The target was a pyridoxamine 5'-phosphate oxidase N-terminal domain-containing protein from Eubacteriales. Its site combined exposed loop backbone and charged side chains with a neighbouring hydrophobic patch.

Target sequence: MVLISQEMKEMVTQNQCFIATVDSNGVPSVAPKGSTTVLDDNTIAFAEIVGKKTYNNIQNNHNVAVVVADRNSLAGYRFCGNAELVTSGPVYDLFCENLHRLRLPDPLAVVKINVKEIYDMSIKNPGGKIA

The starting design was a 72-residue minibinder: SKEEELRERAKKAVKKALEGWDDDFEIIVDNVLENFDVRNIEKIEEKLKKLWNTSFVETFMKALEEVLEESE

Co-folded model of the target and the binder:
Amino acid sequence: MVLISQEMKEMVTQNQCFIATVDSNGVPSVAPKGSTTVLDDNTIAFAEIVGKKTYNNIQNNHNVAVVVADRNSLAGYRFCGNAELVTSGPVYDLFCENLHRLRLPDPLAVVKINVKEIYDMSIKNPGGKIA
Amino acid sequence: SKEEELRERAKKAVKKALEGWDDDFEIIVDNVLENFDVRNIEKIEEKLKKLWNTSFVETFMKALEEVLEESE
Repeated sequence: MVLISQEMKEMVTQNQCFIATVDSNGVPSVAPKGSTTVLDDNTIAFAEIVGKKTYNNIQNNHNVAVVVADRNSLAGYRFCGNAELVTSGPVYDLFCENLHRLRLPDPLAVVKINVKEIYDMSIKNPGGKIA
Repeated sequence: SKEEELRERAKKAVKKALEGWDDDFEIIVDNVLENFDVRNIEKIEEKLKKLWNTSFVETFMKALEEVLEESE
């Protein structure tokens, strides 16, 4: 069972996450998602407000990776897992509430990622699987 | 008006700073700066922190504050 640590959660909260997806032909895309957050011990989520390349890729291929790094400490993590596009329920409602406080519309979807593997990307253990 | 001009300058500057930080940046900047007093930076920052990471929020606020300083 994968466990997202408090250190990983803090890094995600403080730093920019990049989301890797692929289209139906295997063409990769990497996009920045500033609303990326850890929901629980094995779940990461972010909002797709408009729904661009990342949203379209996930509709056709649910395999995703998330990378976060802190250039000051040269630390980072790669989370690999499966994405689900969520348009109702408690997680969706929470994102809608937070977006509405800023007068932003409901997102097209919230992307929920079930994390299956975690890799250490720090210079001390580069590429090492840690969960 | 002067307020409308400030708002449009702020939108342009903040969008330029946020390009590459969240690919929904245009809608985020437009809605926040249209619906809140651009000078109430504490309120804007507080609300952004509820959903976006620290680096995104800092980048947004730095660009906004620079515009406000230029308008003094």

The binder's loop from W21 to D24 lay against the target around Q16, K33 and I49. Its second and third helices, together with W52, covered target residues I49, L99, L102 and L104, while binder residues N53 to S55 hydrogen-bonded to the target's backbone. All structures and binding effects described here were computed rather than measured.

## Trial 1: N35→D

Replacing N35 with aspartate in the binder's second helix was predicted to diminish binding. Both side chains rested against target R103, and the new negative charge formed no salt bridge with it. The contacts left the loss unexplained, and the starting design remained the current lead.

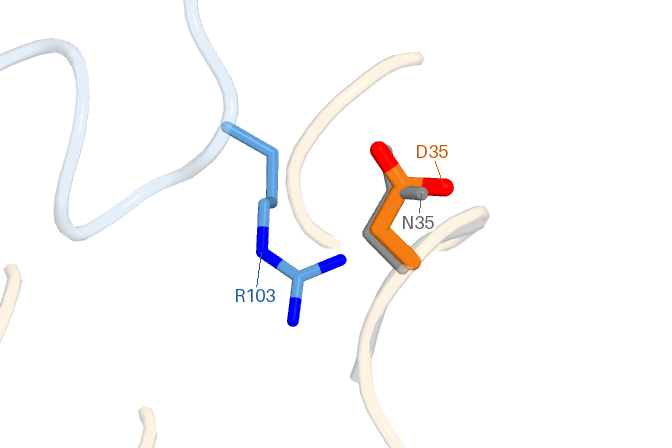
N35→D beside target R103, with the old side chain gray, the new one orange and target residues blue. Here and below, any dashes link polar atoms that lie close in one sampled model; the text follows the consensus of the predictions, so the two can differ.

## Trial 2: W21→Y and D24→W

With the loop replacements W21→Y and D24→W, predicted affinity was about the same. Y21 kept a backbone hydrogen bond to target Q16 but lost the packing. W24 traded hydrogen bonds to the target's backbone for contact with I49, V50 and K52, while binder I27 lost touch with target I49 and P105. Gains and losses may have cancelled, and neither replacement was kept.

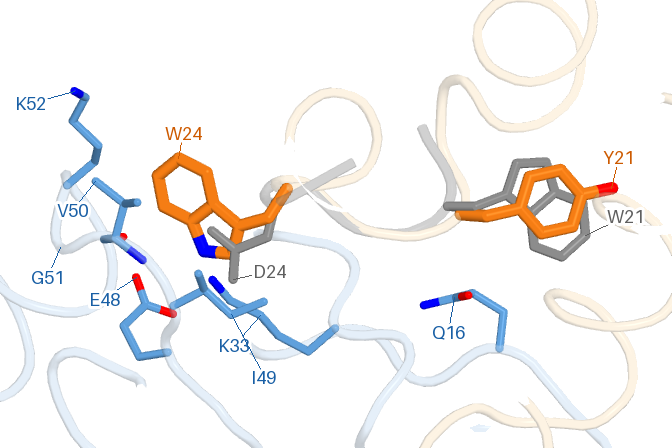
D24→W and W21→Y, with target Q16, I49, V50 and K52.

## Trial 3: N31→E

N31→E, in the second helix, left predicted binding essentially unchanged. Glutamate leaned on target L104 as asparagine had, and its charge found no partner. The current lead stood.

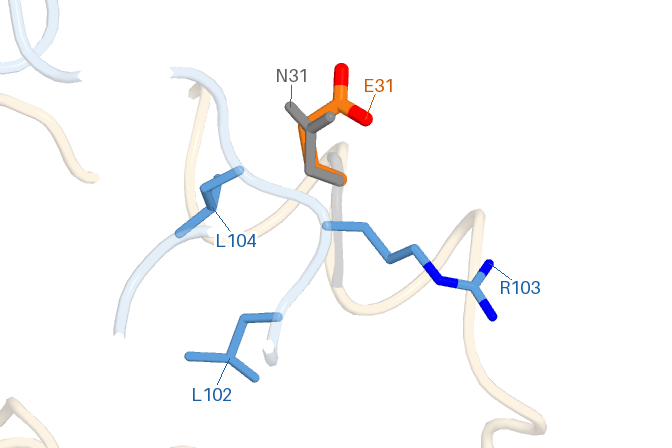
N31→E near target L102, R103 and L104.

## Trial 4: D23→P and N53→Y

The modelled interface deteriorated sharply with D23→P and N53→Y. D23 had made a salt bridge with target K33 and a backbone hydrogen bond with P32, while N53 had hydrogen-bonded to target Q16 and G34. The variant could not be placed reliably and was dropped. Proline lacks both the charge and a backbone amide hydrogen, but either replacement could have been responsible.

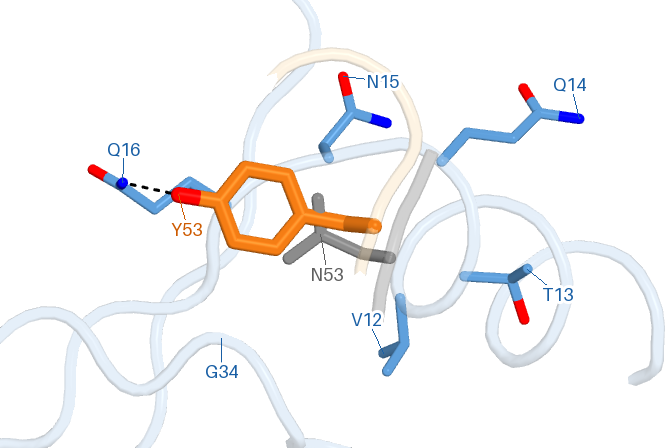
N53→Y among target N15, Q16 and G34.

## Trial 5: D23→L

Predicted affinity was lower with D23→L. Leucine touched target A31 but gave up the salt bridge to K33 and the hydrogen bonds to P32 and K52. This suggested that the loop position needed a polar side chain, and aspartate stayed.

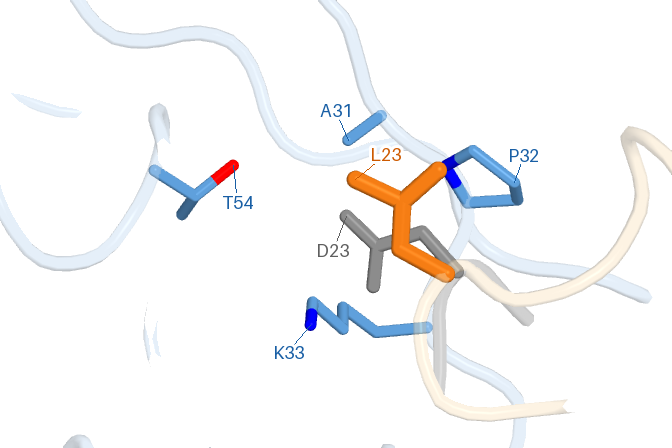
D23→L with target A31, P32, K33 and T54.

## Trial 6: D22→A and D23→P

Together, D22→A and D23→P were predicted to diminish binding greatly. D22 had lain against target K33 and G34, hydrogen-bonding to the latter's backbone. The pair removed two acidic groups beside that lysine, but with no dependable model of the complex, the new contacts were unknown. Both were discarded.

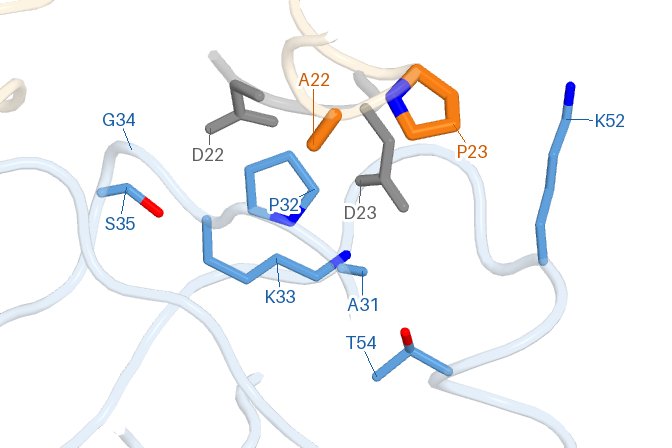
D23→P and D22→A near target P32, K33 and G34.

## Trial 7: I28→K

I28→K alone sent predicted affinity far lower. The isoleucine, on the second helix, had sat against target I49, and the lysine variant found no convincing placement. A charge was probably poorly tolerated in this hydrophobic contact, and I28 was retained.

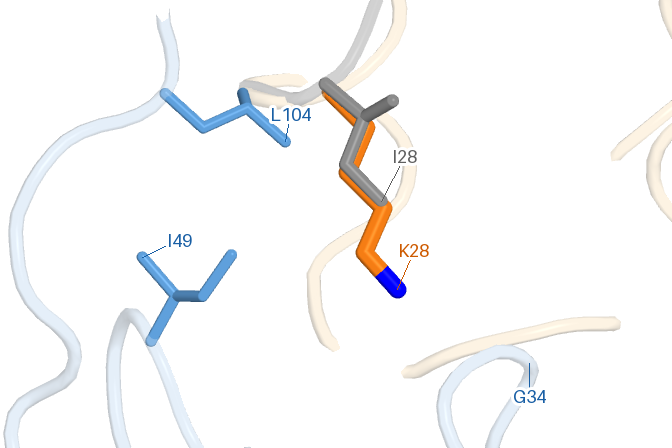
I28→K with target G34, I49 and L104.

## Trial 8: V32→M and L51→Q

With V32→M and L51→Q, the modelled interface deteriorated. M32 touched target L102 as valine had. On the third helix, L51 had contacted target S35, F95, N98 and L99, whereas glutamine kept F95 and hydrogen-bonded to N98. Lost hydrophobic packing was a plausible cause, though methionine could have contributed. Neither went forward.

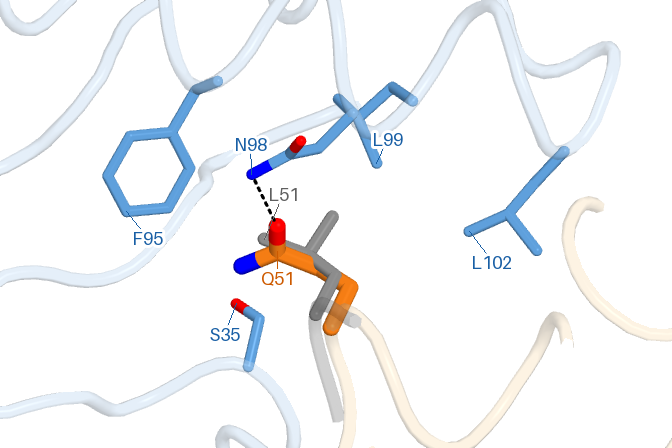
L51→Q facing target S35, F95, N98 and L99.

## Trial 9: D23→Q

D23→Q made little difference to predicted affinity. Glutamine lost aspartate's backbone hydrogen bonds and salt bridge, but touched target A31 and hydrogen-bonded to K33. Compared with leucine, this suggested that a polar link to K33 mattered even without a charge. The starting design was still the current lead.

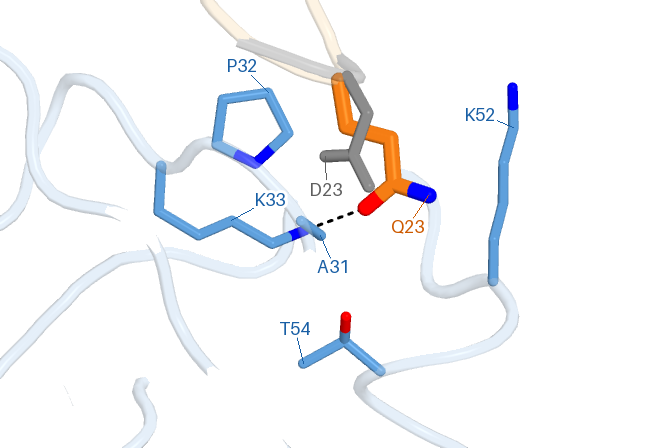
D23→Q beside target A31, P32 and K33.

## Trial 10: W21→Y and D23→E

The combination of W21→Y and D23→E was predicted to boost binding. Glutamate, one carbon longer, preserved aspartate's interactions, settled against target A31, K33 and K52, and added hydrogen bonds to target K53 and T54. Binder D24 also gained a salt bridge with target K33, although both acids lay near the like-charged target E48.

Y21 again lost its packing against target Q16. The contacts therefore pointed to glutamate's reach, but that replacement was never tested alone. Both entered the current lead.

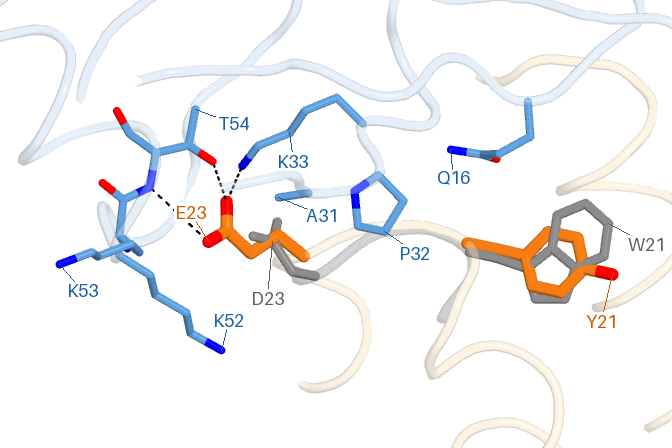
D23→E and W21→Y, with target Q16, K33, K52, K53 and T54.

## Trial 11: V32→L and K47→R

V32→L with K47→R gave lower predicted affinity. L32 still met target L102, and R47, on the third helix, kept its own L102 contact while adding packing and a hydrogen bond to target R101. These contacts did not explain the decline, and the pair was set aside.

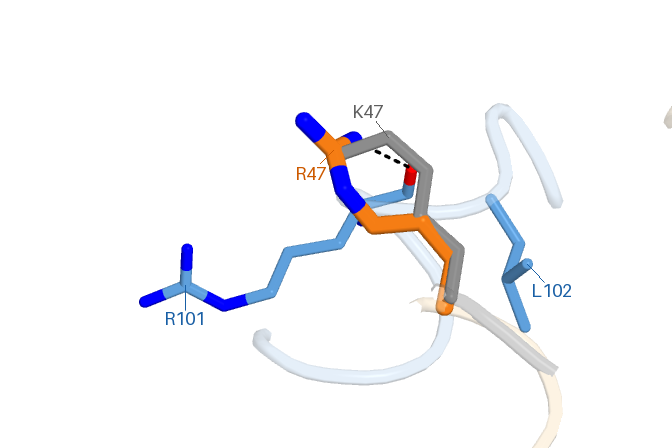
K47→R next to target R101 and L102.

## Trial 12: D22→P and E23→I

Under D22→P and E23→I, the modelled interface deteriorated severely. No trustworthy bound arrangement emerged. Isoleucine could not supply glutamate's salt bridge to target K33, and proline may have distorted the loop beside target G34, but their effects could not be separated. The current lead was unchanged.

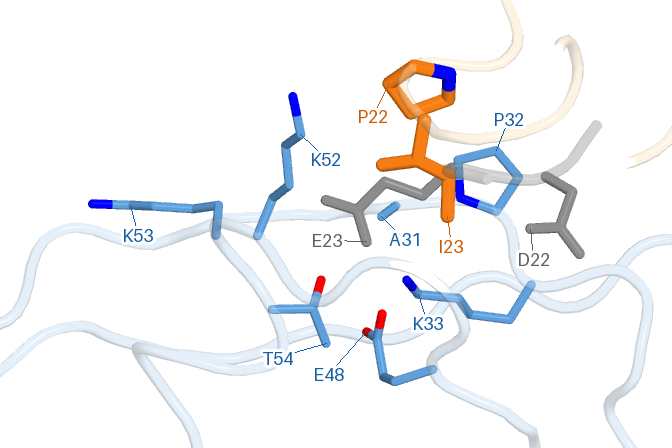
E23→I and D22→P near target P32, K33, K52 and T54.

## Trial 13: N31→V

Predicted affinity was higher with N31→V. Valine kept asparagine's contact with target L104 and added one with R103. A compact nonpolar group seemed to suit this spot better than asparagine or glutamate, and V31 joined the current lead.

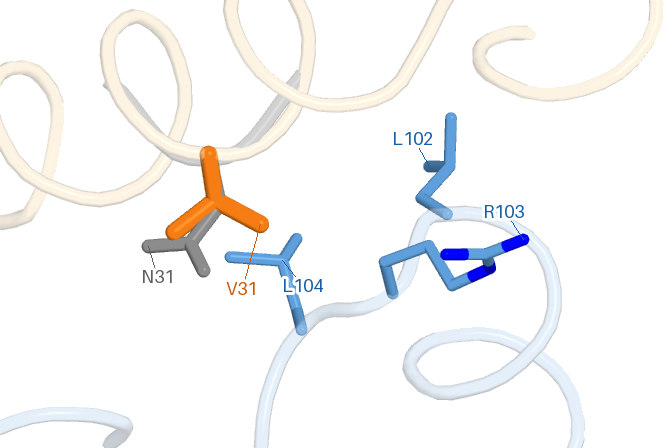
N31→V with target L102, R103 and L104.

## Trial 14: G20→I and V31→L

G20→I and V31→L were predicted to diminish binding substantially. The loop glycine had only grazed the target, whereas isoleucine pressed against its G34 and L104. L31 lost valine's contacts, and binder I27, V32 and W52 lost target P105, L102 and L99, respectively. Added bulk at either position may have shifted the binder, and neither replacement survived.

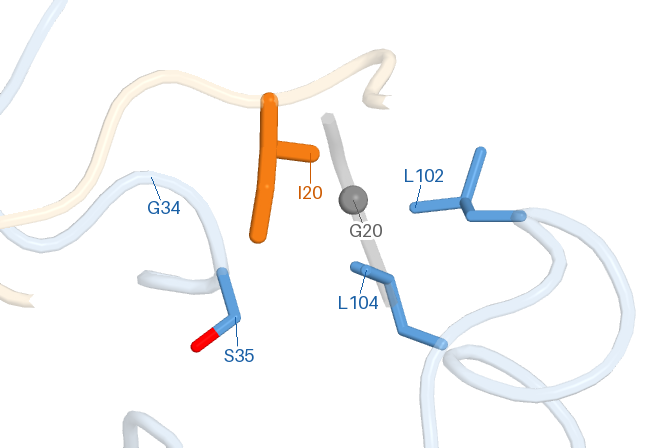
G20→I near target G34 and L104, with the old binder laid onto the new pose.

## Trial 15: I28→D and S55→Q

Predicted affinity was far lower with I28→D and S55→Q. I28 had contacted target I49, S55 had paired with the backbone of target Q14, and the variant's position was uncertain. The result echoed the earlier charge at position 28, although glutamine may have shared the blame. Both were rejected.

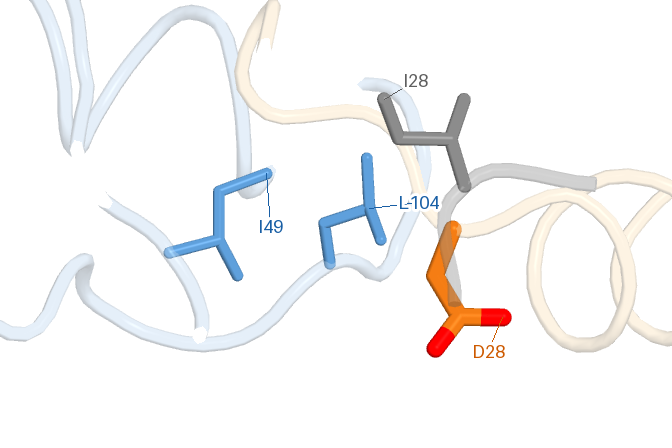
I28→D near target I49 and L104, with the variant laid onto the earlier design's pose.

## Trial 16: I27→F and L51→V

The modelled interface improved with I27→F and L51→V. On the second helix, phenylalanine kept target I49, V50 and P105 and also reached L104. The smaller V51 held target N98 and L99 but released S35 and F95. Among other shifts, binder K50 gained target N98, and binder W52 gained target I49 as D24 lost it. Hydrophobic fit may have improved overall, though neither replacement could be credited alone. Both passed into the current lead.

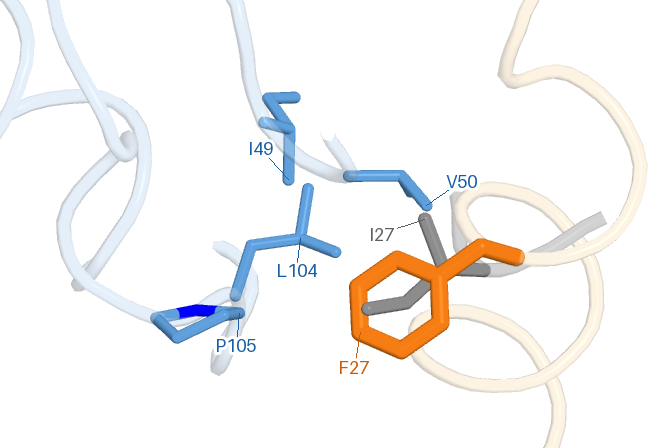
I27→F among target I49, V50, L104 and P105.

## Trial 17: F25→E and S55→N

F25→E and S55→N were predicted to diminish binding. Position 25, in the second helix, made no lasting target contact with either side chain, so any effect there was probably indirect. In the fourth helix, N55 lost serine's backbone hydrogen bond to target Q14 and merely brushed the surface. Binder W52 also lost target I49, and the pair was not adopted.

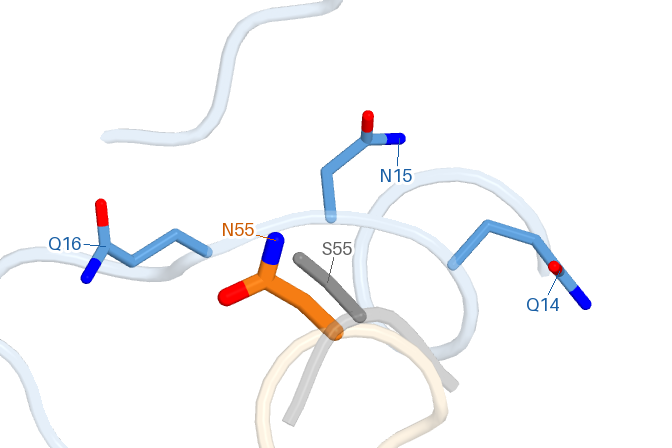
S55→N beside target Q14, N15 and Q16.

## The resulting design

The best design came from trial 16 and carried W21→Y, D23→E, I27→F, N31→V and L51→V. Its predicted affinity was far higher than the starting design's, and its interface was modelled with confidence.

Final sequence: SKEEELRERAKKAVKKALEGYDEDFEFIVDVVLENFDVRNIEKIEEKLKKVWNTSFVETFMKALEEVLEESE

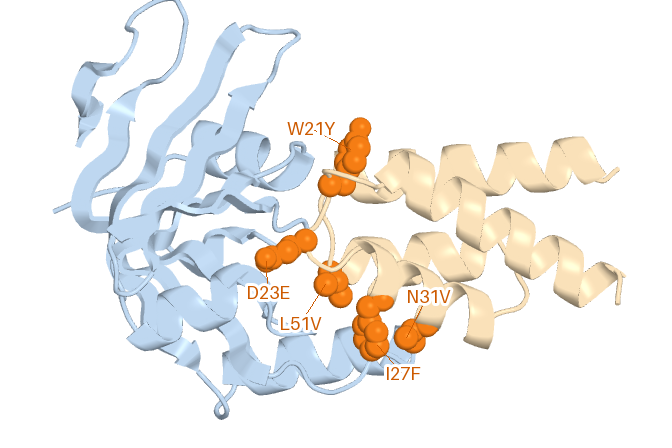
The whole final complex, with the target pale blue, the binder pale orange and side chains that differ from the start as orange spheres.

The predictions favored an acidic binder loop at positions 22 to 24, facing target K33, with glutamate at 23 long enough to reach target T54. Beside it, they favored a hydrophobic face: aromatic F27, aliphatic I28 and compact V31 over target I49, V50 and L104, with V51 and W52 against target L99. Binder V32, F36 and L48 covered target L102, and N53, T54 and a small S55 supplied backbone hydrogen bonds to target G34, T13 and Q14.

The predictions argued against charge at binder position 28, a hydrophobic side chain at 23 and aspartate at 35. Less certainly, because these replacements came in pairs, they also disfavored proline in the acidic loop, a polar residue at 51 and extra bulk at 20, 31, 32, 53 or 55.